The target, a DUF559 domain-containing protein from Hyphomicrobiales (possibly just one domain of it): MERFKARARSLRASQTNAEAKLWQALRNRRLARWKFRRQHPIDRYVVDFVTLDGKLTVEVDGATHSTSSELKRDEARTKVLEACGFLVVRVTNTDVYENLEGVLETIETSLRFE

The starting binder, a nanobody: QWQLVESGGGLVQAGGSLRLSCTASGRSLSRFAVGWYRQTAGNEREWVAYIDPDGSTNYADSVKGRFTISRDNAKNTVYLQMNSLKPEDTAVYYCAALIYLKGGSNGRIVFQSWGQGTPVTVSS

Structure prediction before any mutation:
């Protein structure tokens, strides 16, 4: 029990650091003046990042997402968010740490409407 | 509400032609890469053709010279023109809207949405 809790806390801490790095680039309308919010509720879920005007969420997932149960839960979450009108972009911690410019460019181009 | 709908499938004689359509609703398709895929019973989906947001196209070797993918952003639609059809082209055809991660050494998919599919049968 305690070993699993310690490992879970360590994994969450690593994911939180990547989320913090991405947030510094998104906050205060820094990405093409889009307003992003973090830890924002949509339907039954709390999303890592969202721009309501752009109808886009960004989820920062852990590096490994290997269990069948985890993949099915992600699919169900995505379907609910899409039914609410949102695109769901998923990036990994490594994407944020090693390719932040690519992550930001991907988000920005996904938001442009012409 | 975001949705992709394929149409234009049907029964056609070998040597004939069909044009498939993939129409999006709820959001513009213009910023997505779009792929056509096909699937026969018991097999994995096979990639057929691909068009980037900038209009660049690529094709599977099995369809080069016979199939043409194109985009009409005003109609929010991507087409697959299929000429010189063969019985081996018989499949359910799916379109997918895709976003690839920019930068880095490879293009990892970070968004993927599929249509319901449109069946194509090519008789000999």
């Amino acid at each position: 029990m305690e070993r699993f809790k310690a490992r879970a806390r360590s994994l969450r801490a690593s994911q939180t650091n990547a989320e913090a790095k991405l947030w510094q680039a998104l906050r205060n309308r820094r990405l093409a003046r889009w307003k992003f919010r973090r830890q924002h509720p949509i339907d039954r879920y709390v999303v890592d990042f969202v721009t309501l005007d752009g109808k886009l969420t960004v989820e920062v997932d852990g590096a490994t997402h290997s269990t069948s149960s985890e993949l099915k839960r992600d699919e169900a979450r995505t379907k609910v968010l899409e039914a609410c009108g949102f695109l769901v972009v998923r990036v990994t911690n490594t994407d944020v740490y090693e390719n932040l410019e690519g992550v930001l460019e991907t988000i920005e181009t996904s938001l442009r409407f012409e | 509400q975001w949705q992709l709908v394929e149409s234009g499938g049907g029964l056609v004689q070998a040597g004939g032609s069909l044009r498939l359509s993939c129409t999006a609703s709820g959001r513009s398709l213009s910023r997505f890469a779009v792929g056509w895929y096909r699937q026969t019973a018991g097999n994995e989906r096979e990639w057929v053709a691909y068009i980037d947001p900038d209009g660049s196209t690529n094709y599977a070797d099995s369809v080069k010279g016979r199939f043409t993918i194109s985009r009409d952003n005003a109609k929010n639609t991507v087409y697959l023109q299929m000429n010189s059809l063969k019985p081996e082209d018989t499949a359910v055809y799916y379109c997918a809207a895709l976003i690839y991660l920019k930068g880095g050494s490879n293009g990892r998919i970070v968004f993927q949405s599929w249509g319901q599919g449109t069946p194509v049968t090519v008789s000999s």

The site spanned a strand of the target, from L87 to R90, and a helix carrying V103, T106, T109 and S110. The nanobody's CDR3 loop reached both, placing V110 and F111 along the strand and I99, L101 and K102 against the helix. Its CDR1 loop contributed R27, R31 and F32. Residues are numbered sequentially along each chain, not by an antibody scheme. All structures and binding changes described here were computed, and none was checked by measurement.

The first variant swapped L101Y in CDR3, and predicted affinity decreased sharply. The leucine had rested against the target's D95 and V103, whereas the tyrosine version could not be placed reliably on the target. A longer, rigid aromatic side chain may simply not fit that space.

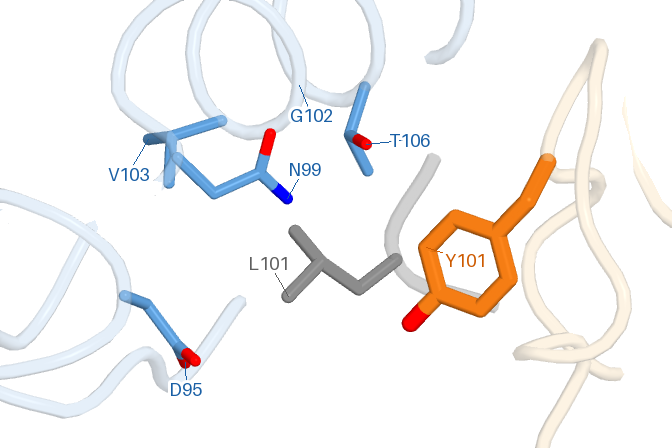
L101Y laid onto the earlier pose near target D95 and V103, with the old side chain gray, the new one orange and target residues blue. Dashes in these pictures mark polar contacts in a single prediction; some don't hold up in repeat predictions, and the text doesn't count them.

V110T, also in CDR3, lowered predicted affinity. The valine had touched target V89 and R90 while forming a backbone-to-backbone hydrogen bond with R90. Threonine kept that bond but leaned on V91 instead, and the binder's W2 picked up a contact with target E82. Threonine is nearly valine's shape, with a hydroxyl replacing one methyl, so the loss suggests that this stretch of strand prefers a nonpolar neighbor.

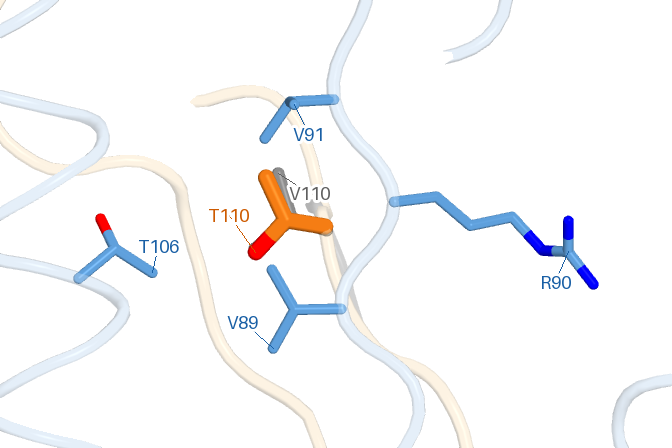
V110T beside target V89, R90 and V91.

Two CDR1 swaps, R31Y and F32M, together increased predicted affinity. Tyrosine lay against target T109 as arginine had, while methionine only grazed L87, which phenylalanine had contacted more fully. Elsewhere, the binder's R27 gained a hydrogen bond to the backbone of target S110 and lost its packing against K55, and binder V110 reached target V91. The gain could not be assigned to either swap alone, and both went into the running best.

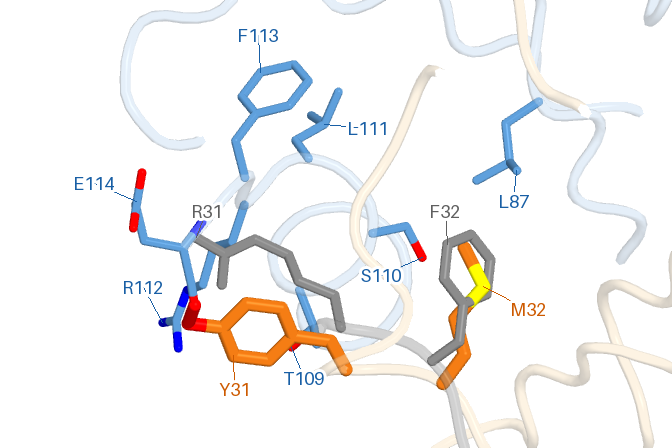
R31Y and F32M with target L87, T109, S110 and F113.

Combining M32Y in CDR1 with F111H in CDR3 brought a large decrease in predicted affinity. Both old side chains had touched target L87, the methionine only lightly, and the variant gave no trustworthy complex. Putting more polar rings beside a leucine may have spoiled a hydrophobic patch, though either swap could have been responsible.

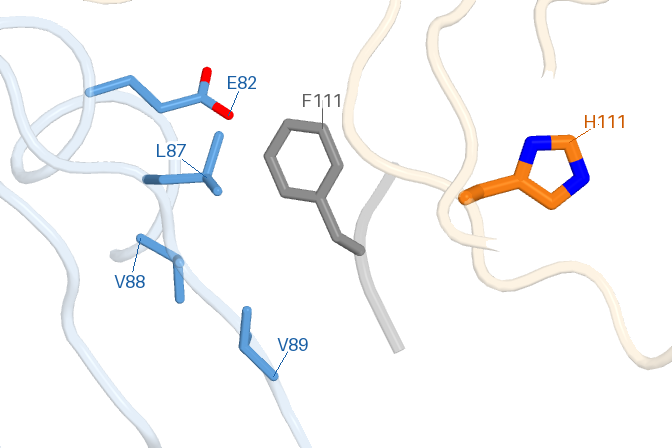
F111H laid onto the earlier pose, near target L87, V88 and V89.

Y31E in CDR1 was paired with I99R in CDR3, and predicted affinity fell steeply. Y31 had sat against target T109, and I99 had brushed L87, T106 and S110. The binding arrangement became too uncertain to read new contacts from it. Both swaps brought charge to spots with uncharged partners, where the cost of shedding water may have gone unrepaid.

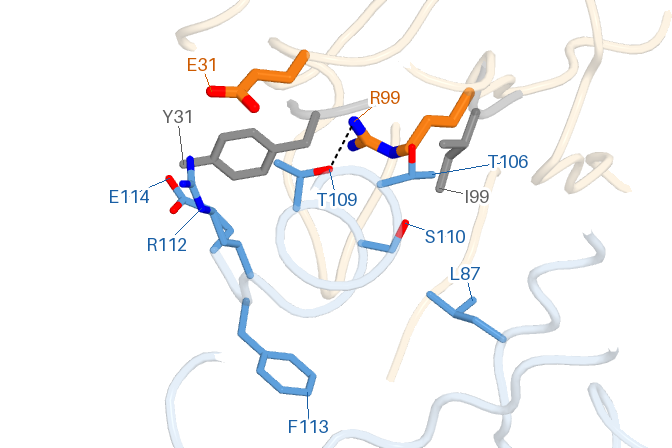
I99R and Y31E with target L87, T106, T109 and S110.

With V110D in CDR3, predicted affinity decreased greatly. Valine had been in contact with target V89, R90 and V91, and the aspartate variant had no dependable placement. An acid might look like a natural partner for R90, but this result and the milder loss with threonine both point to a need for nonpolar contact here.

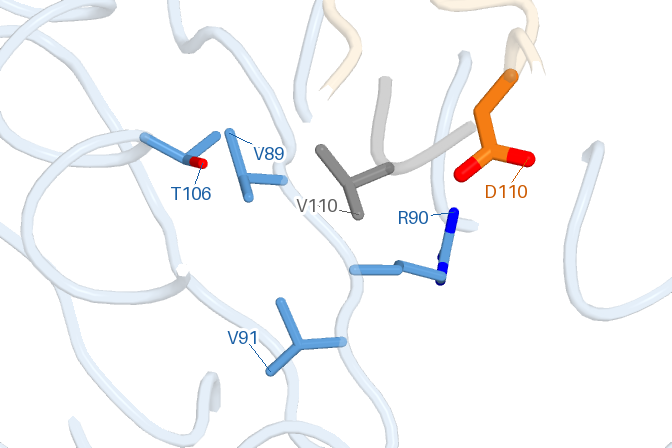
V110D overlaid on the earlier pose beside target V89, R90 and V91.

The neighboring swap, F111I, increased predicted affinity. Phenylalanine had contacted target L87, while isoleucine reached both L87 and V89. Side chains two apart on a strand point the same way, and a compact, branched residue plausibly nestles against such a pair better than a flat ring does.

Contacts also shifted farther away. The binder's Q1 met target A83, and W2 settled against E82 with a hydrogen bond between their backbones. Meanwhile, R27 lost its bond to target S110, and Y31 left T109. I111 joined Y31 and M32 in the running best.

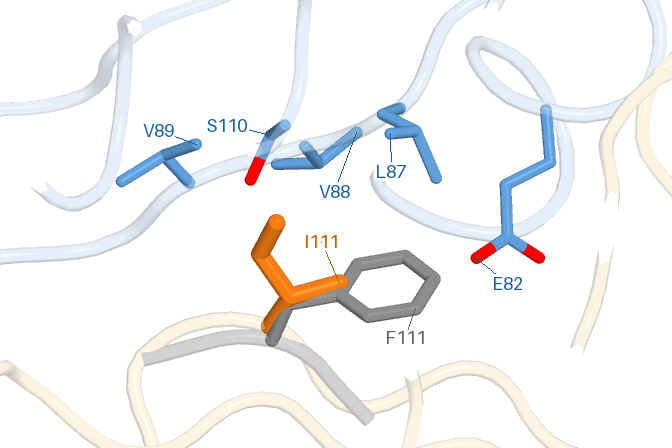
F111I next to target L87, V88 and V89.

R27W and Y31N, made together in CDR1, decreased predicted affinity. R27 had hydrogen-bonded to the backbone of target G54 and K55 and lain against K55, L87 and E114. Tryptophan gave up those bonds and touched L87, S110 and F113. At position 31, asparagine kept tyrosine's contact with target F113 but not its bond to the S110 backbone. Binder W2 gained a hydrogen bond to target E82, but the bonds lost in CDR1 may have mattered more.

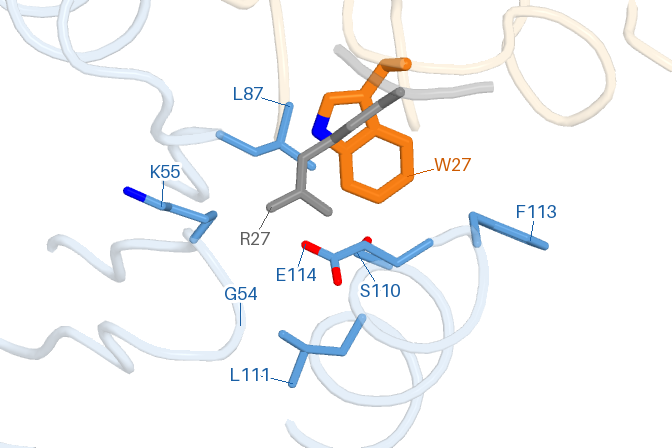
R27W among target G54, K55, L87, S110 and F113.

Y31R restored the starting residue at that CDR1 position, and predicted affinity dropped a long way. Arginine still touched target F113, but it lacked the hydrogen bond to the S110 backbone and put a positive charge close to the target's R112. Binder Q1 also lost contact with target A83. Repulsion and the missing bond are likely causes, and the result suggests that tyrosine had contributed to the earlier gain from R31Y and F32M.

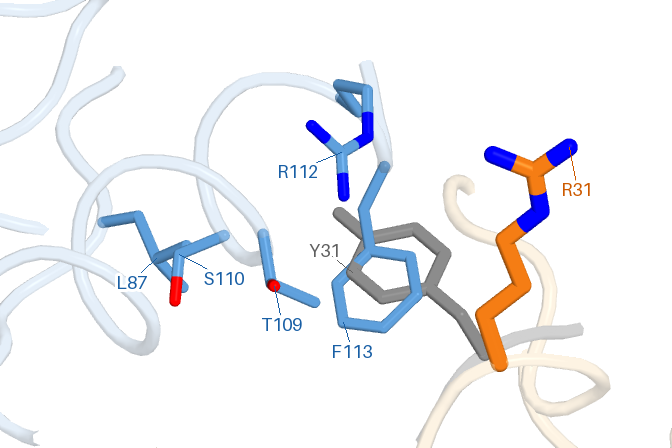
Y31R with target S110, R112 and F113.

Next came R27K in CDR1, with a large decrease in predicted affinity. Arginine had bonded to the backbone of target G54 and K55, and with lysine the complex could not be modelled with any certainty. Positive charge alone was evidently not enough. Arginine's flat guanidinium group can donate hydrogen bonds across a wider span than lysine's single amine, which may be what this backbone requires.

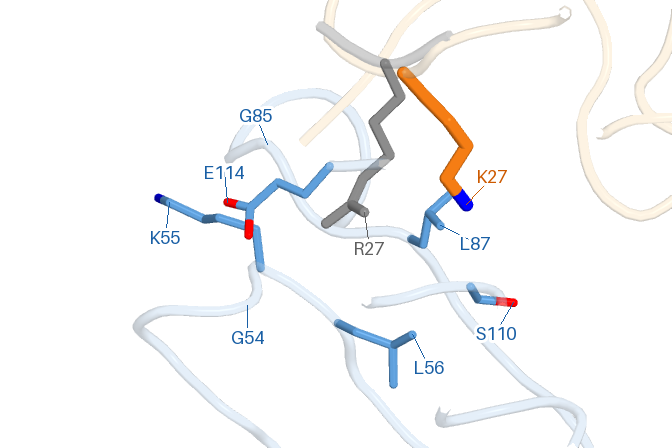
R27K set onto the earlier pose near target G54, K55 and E114.

R27S, at the same position, also cut predicted affinity heavily. No reliable bound structure emerged. Serine can form hydrogen bonds, but it is probably much too short to reach the target's G54 and K55 or to cover L87 and E114 as arginine had.

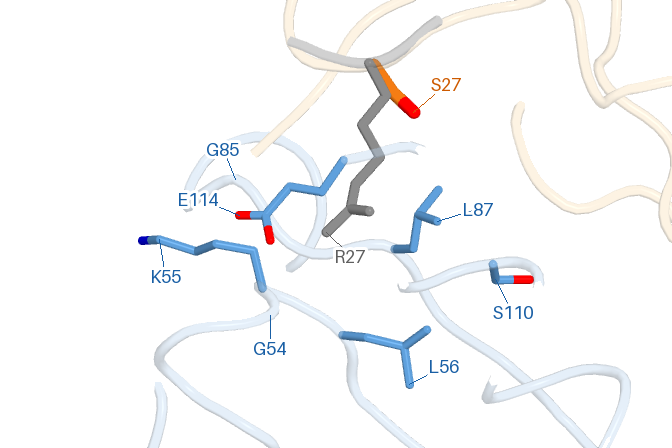
R27S superimposed on the earlier pose, with target G54, K55, L87 and E114.

In CDR3, I99V raised predicted affinity. Isoleucine had made only glancing contact with target T106 and S110, and valine, one carbon smaller, just skimmed T106. The clearer changes were in CDR1, where R27 regained its bond to the backbone of target S110, and Y31 returned to T109 and hydrogen-bonded to S110. In exchange, binder Q1 left target A83, and W2 lost its backbone bond with E82.

The contacts at position 99 did not explain the gain by themselves. Perhaps the smaller side chain let CDR1 settle closer to the helix. V99 was carried into the running best.

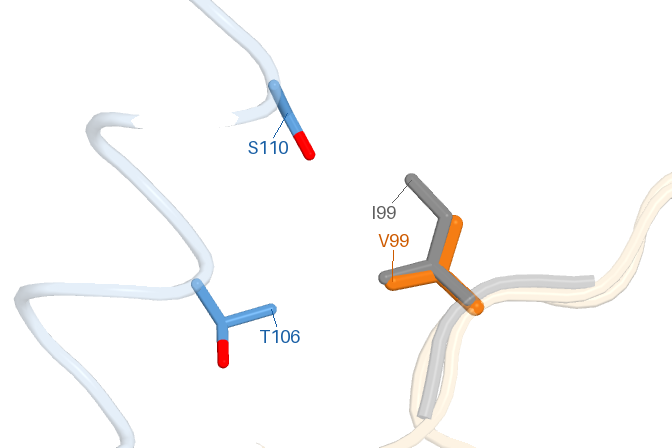
I99V beside target T106 and S110.

On that background, R27N in CDR1 produced a steep decrease in predicted affinity. Arginine now linked the backbones of target G54, K55 and S110, and the asparagine variant had no well-defined position on the target. An amide can donate hydrogen bonds, but on so short a side chain it seems unlikely to bridge those separate segments.

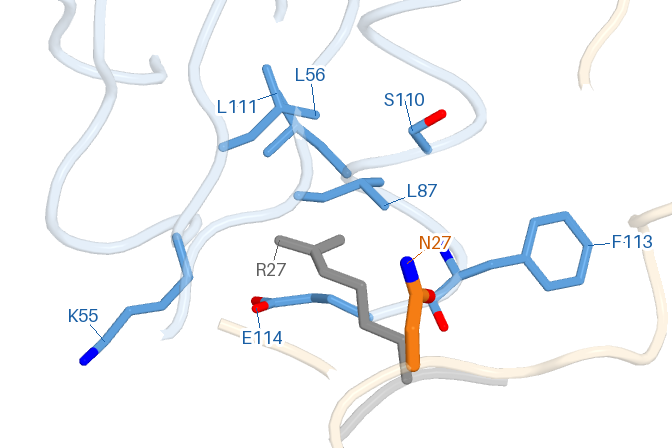
R27N laid onto the earlier pose near target K55, L87 and S110.

When V99Q and L101S were made together in CDR3, predicted affinity fell far below that of the running best. V99 had lightly touched target T106, and L101 had covered D95 and V103. The new contacts could not be established. Losing leucine's hydrophobic bulk is one plausible cause, and crowding from a longer, polar glutamine is another, but this variant could not separate them.

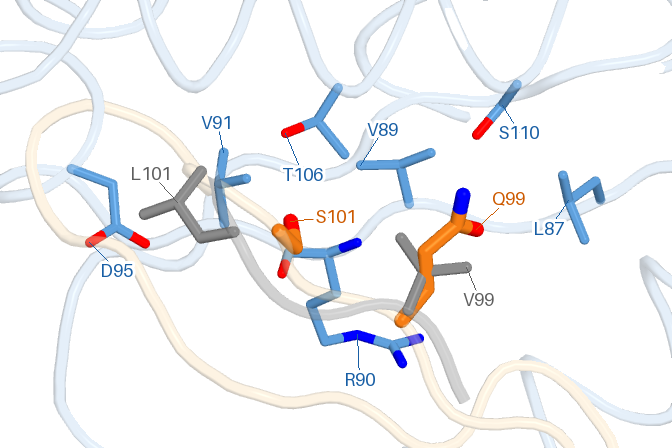
L101S and V99Q overlaid on the earlier pose, with target V91, D95, T106 and S110.

S28L in CDR1 decreased predicted affinity by a wide margin. Serine had sat against target F113, and the leucine variant yielded no credible binding geometry. Leucine is usually a good partner for phenylalanine, so the contact alone did not account for the result. There may have been room for only a small residue, or the loop's shape may have depended on serine.

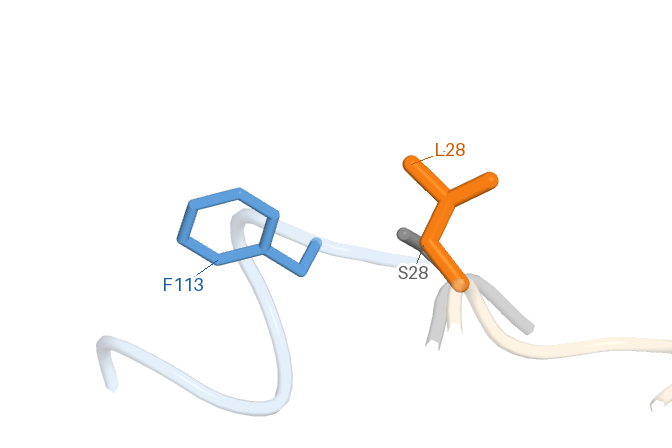
S28L placed on the earlier pose beside target F113.

The CDR3 pair G104A and I111T left predicted affinity essentially unchanged. Alanine, like glycine, made only faint contact with target N99. Threonine kept isoleucine's contact with L87 and traded the one with V89 for a hydrogen bond to the V88 backbone. Elsewhere, binder R45 formed a salt bridge with target E75, while M32 came away from L87. These gains and losses may have cancelled out, and neither swap was kept.

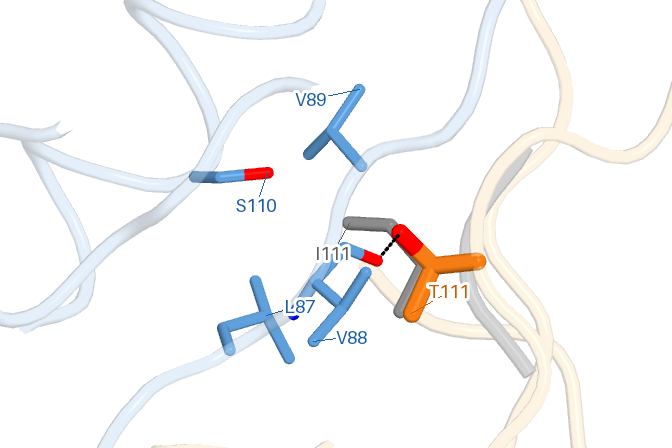
I111T with target L87, V88 and V89.

The best design overall carried R31Y, F32M, I99V and F111I. Its predicted affinity was far higher than that of the start, and its interface was modelled with confidence.

Its sequence: QWQLVESGGGLVQAGGSLRLSCTASGRSLSYMAVGWYRQTAGNEREWVAYIDPDGSTNYADSVKGRFTISRDNAKNTVYLQMNSLKPEDTAVYYCAALVYLKGGSNGRIVIQSWGQGTPVTVSS

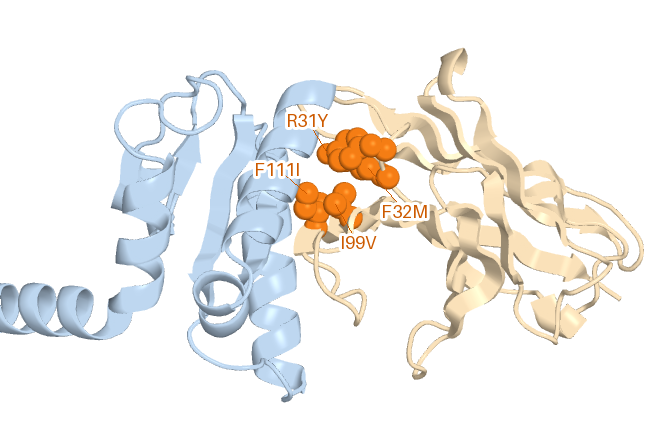
The whole final complex, with the target pale blue, the binder pale orange and the side chains that differ from the start as orange spheres.

The predictions favored a binder that meets the target's strand with compact, branched side chains. Binder V110 paired with the backbone of target R90 and covered V89 through V91, and it fared worse as either threonine or aspartate. At position 111, isoleucine against target L87 and V89 beat phenylalanine, and a threonine that found a backbone hydrogen bond was tolerated alongside G104A. Toward the helix, the preferred residues were a small valine at 99 and leucine at 101. Other contacts in the final model went untested, including the bonds from the binder's K102 backbone to target N99 and T106, the R108 salt bridge to target D95, and the contacts of W2 and S113 with target E82.

In CDR1, the predictions favored arginine at 27, tying together the backbones of target G54, K55 and S110. They also favored tyrosine at 31 against T109, S110 and F113, and a small serine at 28 beside F113. Methionine at 32 touched target L87, but its own effect was never isolated. The choices that most clearly cost predicted affinity were lysine or a short polar residue at 27, extra bulk at 28 or 101, a positive charge at 31 near target R112, and an acid at 110 against the strand.